Studying a Modelled Antibody Fv Against a Bacterial NERD Domain Protein

The target is a NERD domain-containing protein from Alphaproteobacteria, possibly only one domain of it. The binder is an antibody Fv, a heavy variable domain paired with a light one. Every structure and binding outcome here comes from a structure prediction model, not from an experiment.

Target sequence: MSKIVLGGEFDGALRERTRRVLHEAGAKLASSEWGIGGSQELTVEEWILDGATLILEAKTYMGLSLSGPDDLVVRITDALGSSQAT
Starting design: VH: EVQLVESGGDLVKPGGSLKLSCAASGFILNRIYYSWVRQTPDKRLEWVATIKYDGSEKYYPDTVKGRFTISRDNAKNTLYLQMSSLKSEDTAMYYCTRATRFVESGTYLIKYWGQGTSVTVSS VL: NIMMTQSPSSLAVSAGEKVTMNCKSSQSLLNSKDGENDLAWYQQKPGQSPKLLIYWASVRYSGVPDRFTGSGSGTDFTLTISSVQTEDLAVYYCHQYLDYTPLTFGGGTKLEIK

Folding the sequences together gives this model.
Amino acid sequence: MSKIVLGGEFDGALRERTRRVLHEAGAKLASSEWGIGGSQELTVEEWILDGATLILEAKTYMGLSLSGPDDLVVRITDALGSSQAT
Amino acid sequence: EVQLVESGGDLVKPGGSLKLSCAASGFILNRIYYSWVRQTPDKRLEWVATIKYDGSEKYYPDTVKGRFTISRDNAKNTLYLQMSSLKSEDTAMYYCTRATRFVESGTYLIKYWGQGTSVTVSS
Amino acid sequence: NIMMTQSPSSLAVSAGEKVTMNCKSSQSLLNSKDGENDLAWYQQKPGQSPKLLIYWASVRYSGVPDRFTGSGSGTDFTLTISSVQTEDLAVYYCHQYLDYTPLTFGGGTKLEIK
Repeated sequence: MSKIVLGGEFDGALRERTRRVLHEAGAKLASSEWGIGGSQELTVEEWILDGATLILEAKTYMGLSLSGPDDLVVRITDALGSSQAT
Repeated sequence: EVQLVESGGDLVKPGGSLKLSCAASGFILNRIYYSWVRQTPDKRLEWVATIKYDGSEKYYPDTVKGRFTISRDNAKNTLYLQMSSLKSEDTAMYYCTRATRFVESGTYLIKYWGQGTSVTVSS
Repeated sequence: NIMMTQSPSSLAVSAGEKVTMNCKSSQSLLNSKDGENDLAWYQQKPGQSPKLLIYWASVRYSGVPDRFTGSGSGTDFTLTISSVQTEDLAVYYCHQYLDYTPLTFGGGTKLEIK
């Protein structure tokens, strides 16, 4: 299990690019939740890939992060790096 | 981190009343459902009540309908179960749970359970 | 109501062995809206509350080791532990969430380590 910060929590372009990479890898969106707590906003998405759960999370002050099994996180972040020029 | 902490379990006589509480930590999210699930002495799990995060939907099985009321105070991030007309078959460990609704189907899945609070109904 | 039946009620194995336990529902758990089976597996270790292992019959929840495998569809479902560890001592429950009035659970399978 690993968690990596992809970038800023308000970087909409990065978030959409990450969703596109997830979809292209064959992941399916299972759930999407939004809420607030004090001065923080949280968005949580659960994505299913290869029978396992990945969590894409945007949290005020904490960034946009991807967490899940090490091999899947690496696979998505590698794909994200390859696609960044486009 | 989501944490759910139940309290209020006690020994009561048949016909009595009891109010359980569940303090929830973390963000108040849309599409969240809270439920009470009880575990009887024979280790069977039985759903008892569900409430949507905003209080707009409440559901009960026939076994407790009319006797139990689920409620929520969002300002305190606290869930309640008001139990009345208690029977010996209501003896159980009562768990507070939190579920997420799936985007496509609209069904919901319990992901988080509290530690439980024990209720014993005995004369 | 959707009735959930688990078998066996208990079993005992040595660490490292493969175990299989079964869950049957009285109605198909296939949800036509998303094509998924609304079947979950929970693990309850002694003195603890239940924890989610598997949902949609075969999807491992976050942090669940890959030795746990869910399979099956419709009315027949299986939880398999490929190499049992001593910490896997627990009662395992299947749970349907297709019909939420009422939500129902299986009676559990108790796994013991010899």

The prefixes H: and L: mark the binder's heavy and light chains; residues without a prefix belong to the target. Numbering runs sequentially along each chain, so it differs from standard antibody schemes.

In the starting model, the binder lies along target strands, mainly residues 28 to 37. In CDR-H1, H:Phe27 covers a patch from Ile36 to Leu42 and also Lys59, H:Leu29 rests on Glu33, Trp34 and Gly35, and H:Asn30 hydrogen-bonds to Trp34. In CDR-H3, H:Phe102 and H:Val103 meet Ala30, and H:Lys111 forms a salt bridge with Glu46. The light chain covers the other side: L:Glu36 pairs with Lys28, while L:Tyr55, L:Trp56 and L:Val59 surround Ile48. This design is the first template. Each trial is compared with the current template, which is replaced only when a trial outperforms it in silico.

1. What happens when H:K58T in CDR-H2 is combined with L:V59I in CDR-L2? Prediction: the pair performs on a par with the template, which stays in place. H:Lys58 has no steady target contact, and neither does its threonine replacement. L:Ile59 still rests on Ile48 but trades Ala52 for Gly51, while L:Trp56 loses its contact with Ile48. One nonpolar side chain replacing another probably changes little here.

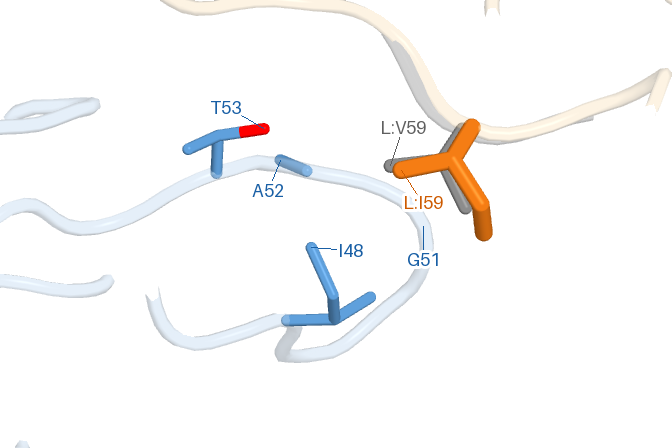
Close-up of L:V59I near Ile48, Gly51, Ala52 and Thr53, with the old side chain in gray, the new one in orange and target residues in blue. Only one of the repeated predictions is pictured each time, with dashes for its possible hydrogen bonds; the discussion ignores those that don't recur across predictions.

2. How does L:V59I fare alone? Prediction: it is level with the template, which is kept. The contacts shift as before, with Ile48 retained and Gly51 replacing Ala52. Since the mutation is neutral both alone and with H:K58T, neither change appears to matter much in this background.

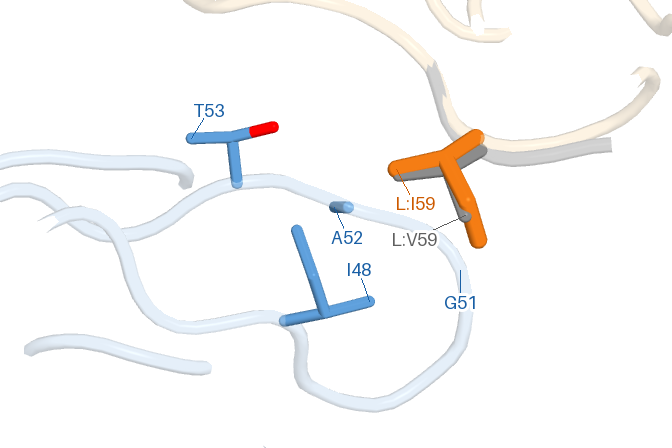
Close-up of L:V59I alone, with Ile48, Gly51, Ala52 and Thr53 drawn.

3. What is the effect of H:I28Y in CDR-H1 together with L:V59T in CDR-L2? Prediction: the double mutant is a poorer predicted binder, and the template is unchanged. H:Ile28 lightly touches Trp34, Gly35 and Ile36, and L:Val59 rests on Ile48 and Ala52. With both mutations, the model finds no dependable placement. Threonine's added polarity may suit the Ile48 side poorly, but the trial cannot separate the two mutations.

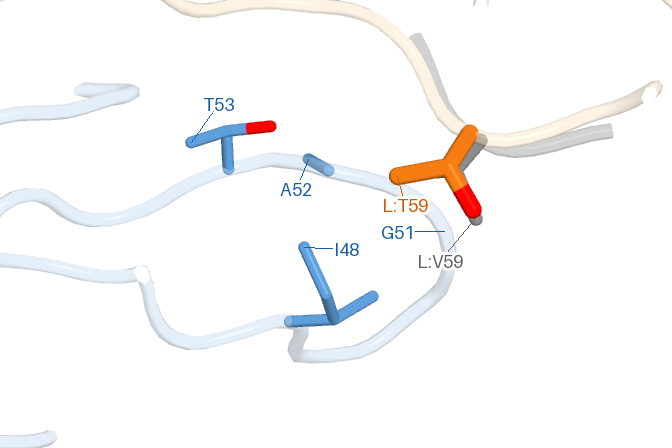
Close-up of L:V59T, with Ile48, Gly51, Ala52 and Thr53 drawn.

4. In CDR-H3, what does H:E104Y do? Prediction: a large predicted loss, so the template stays. H:Glu104 sits close to Lys28, though the contact is slight. With tyrosine, the model no longer settles on a reliable pose. A likely reason is the loss of a negative charge beside a positively charged lysine.

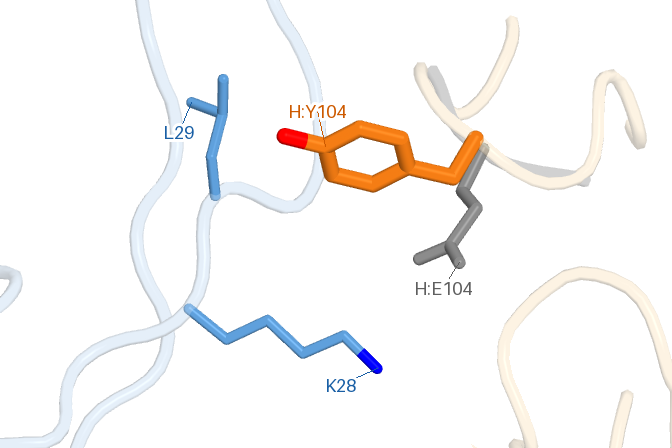
Close-up of H:E104Y, with Lys28 and Leu29 drawn.

5. What does H:R101K, also in CDR-H3, change? Prediction: no clear difference from the template, which is retained. H:Arg101 only grazes Ser31; lysine grazes Ser31 and Glu33. The positive charge is preserved and neither side chain is firmly engaged, which is consistent with a neutral result.

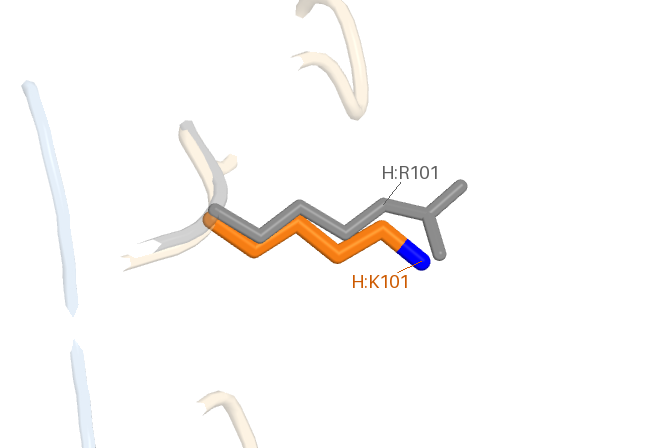
Close-up of H:R101K, where no target residue is close enough to be drawn.

6. What follows from H:R31H in CDR-H1? Prediction: the mutant matches the template in silico, and the template stays. The side chain of H:Arg31 hydrogen-bonds to the backbone of Ser32. Histidine lacks that bond and makes only light contact with Ser32 and Glu33. The bond is therefore probably not essential to the modelled interface.

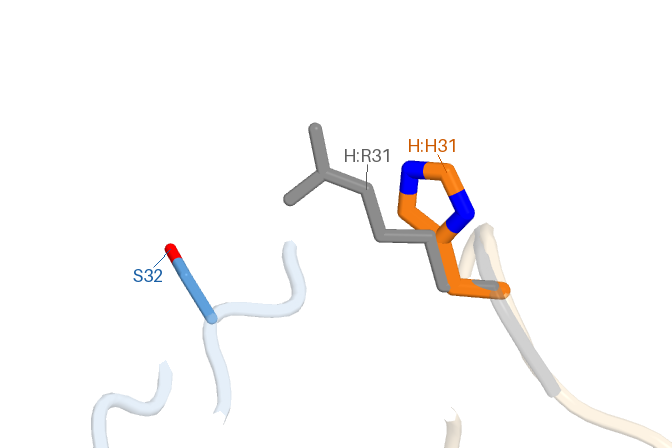
Close-up of H:R31H, with Ser32 drawn.

7. How does H:L29F, in the middle of CDR-H1, compare? Prediction: it outperforms the template in silico and becomes the new template. H:Phe29 keeps the contacts with Glu33, Trp34 and Gly35 and adds Leu42. Elsewhere, H:Arg98 gains a salt bridge with Glu33, while H:Arg31 and H:Thr100 lose their hydrogen bonds to Ser32 and Glu33. The larger aromatic side chain plausibly helps by covering more nonpolar surface.

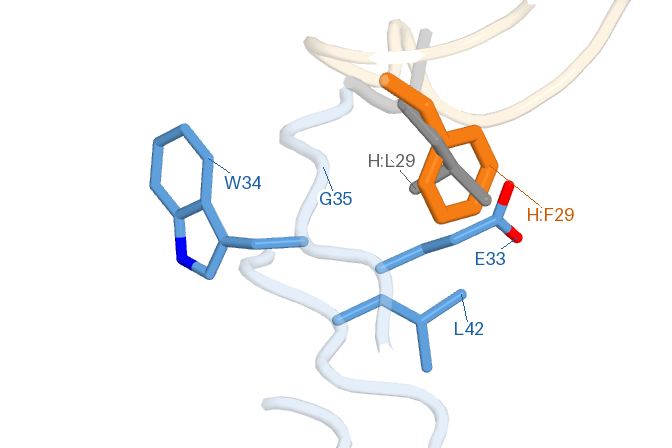
Close-up of H:L29F, with Glu33, Trp34, Gly35 and Leu42 drawn.

8. With H:Phe29 in place, what do H:I32P in CDR-H1 and L:V59I in CDR-L2 do together? Prediction: the pair is a better predicted binder, and both mutations are carried forward. H:Ile32 only brushes Glu33, and H:Pro32 has no steady target contact. L:Ile59 touches Gly51 as well as Ile48 and Ala52, and L:Ser62 gains contact with Ile55, although H:Thr100 loses its packing against Glu33. L:V59I was neutral alone in the earlier background, but H:I32P is never tested alone, so the gain cannot be assigned to either.

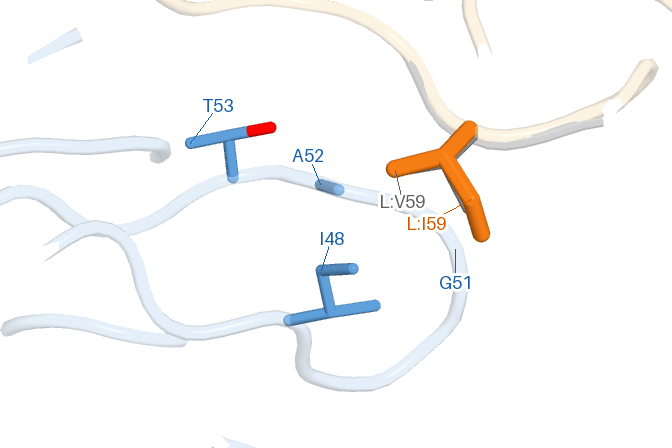
Close-up of L:V59I, with Ile48, Gly51, Ala52 and Thr53 drawn.

9. What does H:V103R do in CDR-H3? Prediction: it underperforms the template in silico by a wide margin and is dropped. H:Val103 rests on Leu29, Ala30 and Ser31 and pairs backbone to backbone with Ala30. With arginine, no trustworthy pose emerges. A long, charged side chain is probably a poor match for this small, largely nonpolar patch.

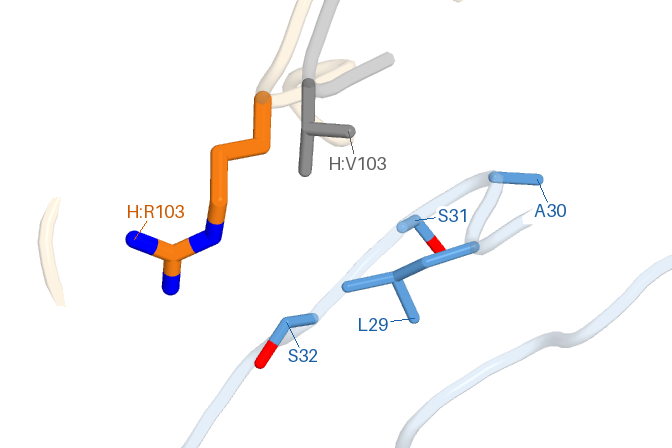
Close-up of H:V103R, with Leu29, Ala30, Ser31 and Ser32 drawn.

10. What if the charge at CDR-H3 position 101 is reversed with H:R101E? Prediction: a predicted gain, so H:Glu101 joins the template. Both the old and the new side chain make only slight contact with Ala30 and Ser31. The listed contacts therefore do not explain the improvement.

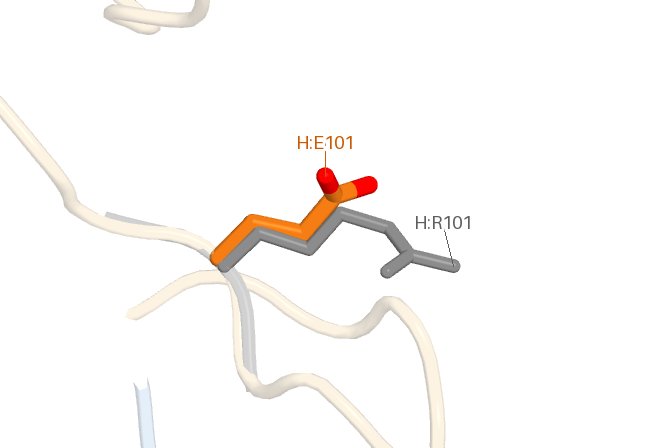
Close-up of H:R101E, where no target residue is close enough to be drawn.

11. What does H:N30W do in CDR-H1? Prediction: the mutant is a far poorer predicted binder, and the template is retained. H:Asn30 pairs with Trp34 through its backbone, hydrogen-bonds to Trp34's backbone through its side chain, and packs against the same residue. Tryptophan keeps the backbone pairing and the packing but loses the side-chain bond, while H:Phe27 loses contact with Gly35. The missing polar side-chain bond is a plausible cause.

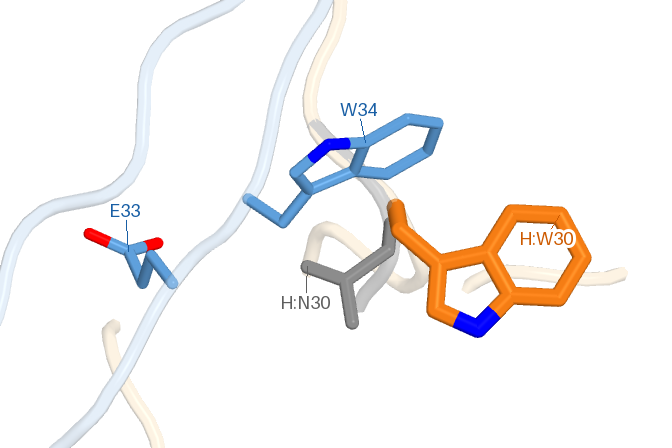
Close-up of H:N30W, with Glu33 and Trp34 drawn.

12. How does H:N30L in CDR-H1 perform alongside L:R60Y in CDR-L2? Prediction: there is a predicted loss, and neither mutation is kept. H:Leu30 retains the backbone pairing with Trp34 but loses the side-chain bond and the packing, and H:Phe27 loses Gly37. L:Tyr60 keeps the backbone bonds to Gly51 and Thr53 and gains contact with Ala52. The lost asparagine bond again offers a possible reason, though L:R60Y cannot be cleared of blame.

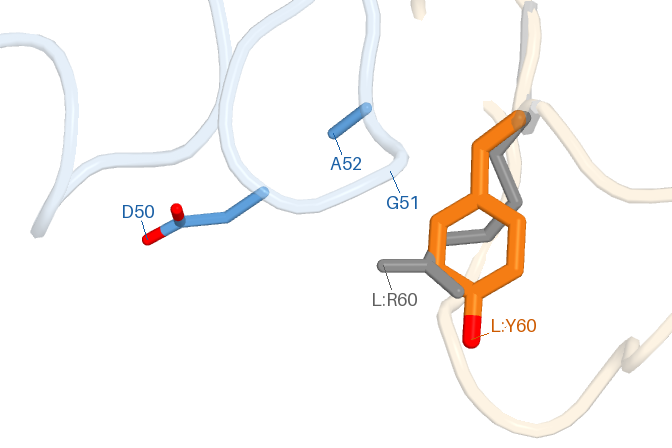
Close-up of L:R60Y, with Asp50, Gly51 and Ala52 drawn.

13. What is the result of H:F27S at the start of CDR-H1? Prediction: a severe predicted loss, leaving the template as it was. H:Phe27 rests on Gly35, Ile36, Gly37, Gln40, Leu42 and Lys59, whereas H:Ser27 only skims Ser31 and Glu33. The pose shifts, and the backbone pairings of H:Ile28 with Ile36 and H:Asn30 with Trp34 disappear, as does H:Asn30's side-chain bond. H:Tyr112 gains contact with Glu33. Serine is probably too small and polar to replace the aromatic ring.

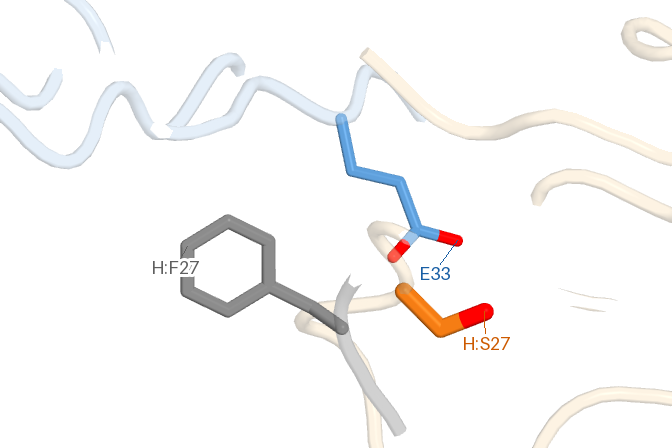
Close-up of H:F27S with Glu33 drawn and the old binder laid onto the new pose.

14. What happens when H:E101D and H:V103L are introduced together in CDR-H3? Prediction: the double mutant falls far behind the template, which remains. The modelled pose is different: H:Asp101 lightly touches Ile36 and Gly37, and H:Leu103 rests on Gly37 and Gln40, away from the Ala30 patch held by H:Val103. Both replacements preserve the general chemistry, so side-chain type alone does not explain the loss, and the trial cannot say which mutation matters.

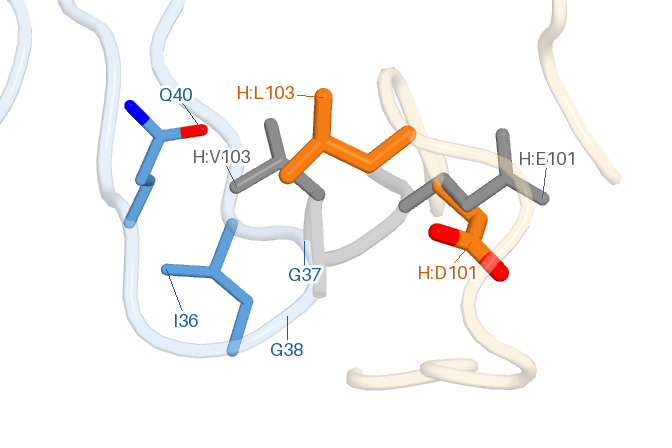
Close-up of H:V103L and H:E101D with Ile36, Gly37, Gly38 and Gln40 drawn and the old binder laid onto the new pose.

15. What does H:F102D do in CDR-H3? Prediction: it greatly underperforms the template in silico and is not adopted. H:Phe102 packs against Ala30, while H:Asp102 makes only slight contact there. Replacing a nonpolar aromatic side chain with a small charged one probably removes useful packing.

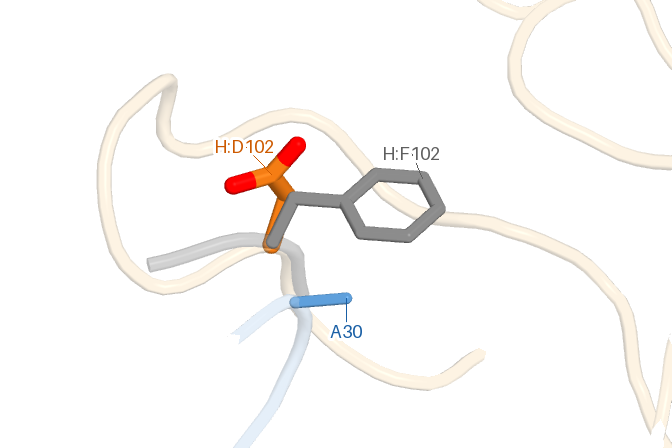
Close-up of H:F102D, with Ala30 drawn.

The overall best is the template set in trial 10, carrying H:L29F, H:I32P, H:R101E and L:V59I. It is a far better predicted binder than the starting design, and its modelled interface is confident. In that model, H:Glu104 forms a salt bridge with Lys28, and H:Arg98 forms one with Glu33.

Final design: VH: EVQLVESGGDLVKPGGSLKLSCAASGFIFNRPYYSWVRQTPDKRLEWVATIKYDGSEKYYPDTVKGRFTISRDNAKNTLYLQMSSLKSEDTAMYYCTRATEFVESGTYLIKYWGQGTSVTVSS VL: NIMMTQSPSSLAVSAGEKVTMNCKSSQSLLNSKDGENDLAWYQQKPGQSPKLLIYWASIRYSGVPDRFTGSGSGTDFTLTISSVQTEDLAVYYCHQYLDYTPLTFGGGTKLEIK

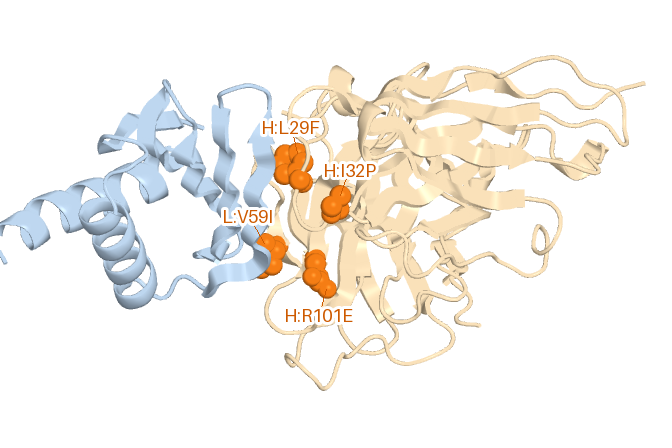
The whole final complex, with the target in pale blue, the binder in pale orange and the side chains that differ from the start as orange spheres.

What does this target want from a binder? The predictions favor a nonpolar, aromatic CDR-H1 anchored by phenylalanine at H:27 and H:29, with asparagine between them and the next residues at H:30, where its side chain can bond to Trp34's backbone. In CDR-H3 they favor phenylalanine at H:102, valine at H:103 against Leu29 and Ala30, and a negative charge at H:104 near Lys28. Glutamate is preferred at H:101, for reasons the contacts leave open.

On the light chain, valine or isoleucine at L:59 suits the Ile48 side; threonine looks doubtful, but was tried only with another mutation. H:31 tolerates histidine, and H:58 appears to matter little. The clearest changes to avoid are serine at H:27, tryptophan at H:30, aspartate at H:102, arginine at H:103 and tyrosine at H:104. The separate effects of H:I32P, L:R60Y, H:E101D and H:V103L remain unresolved.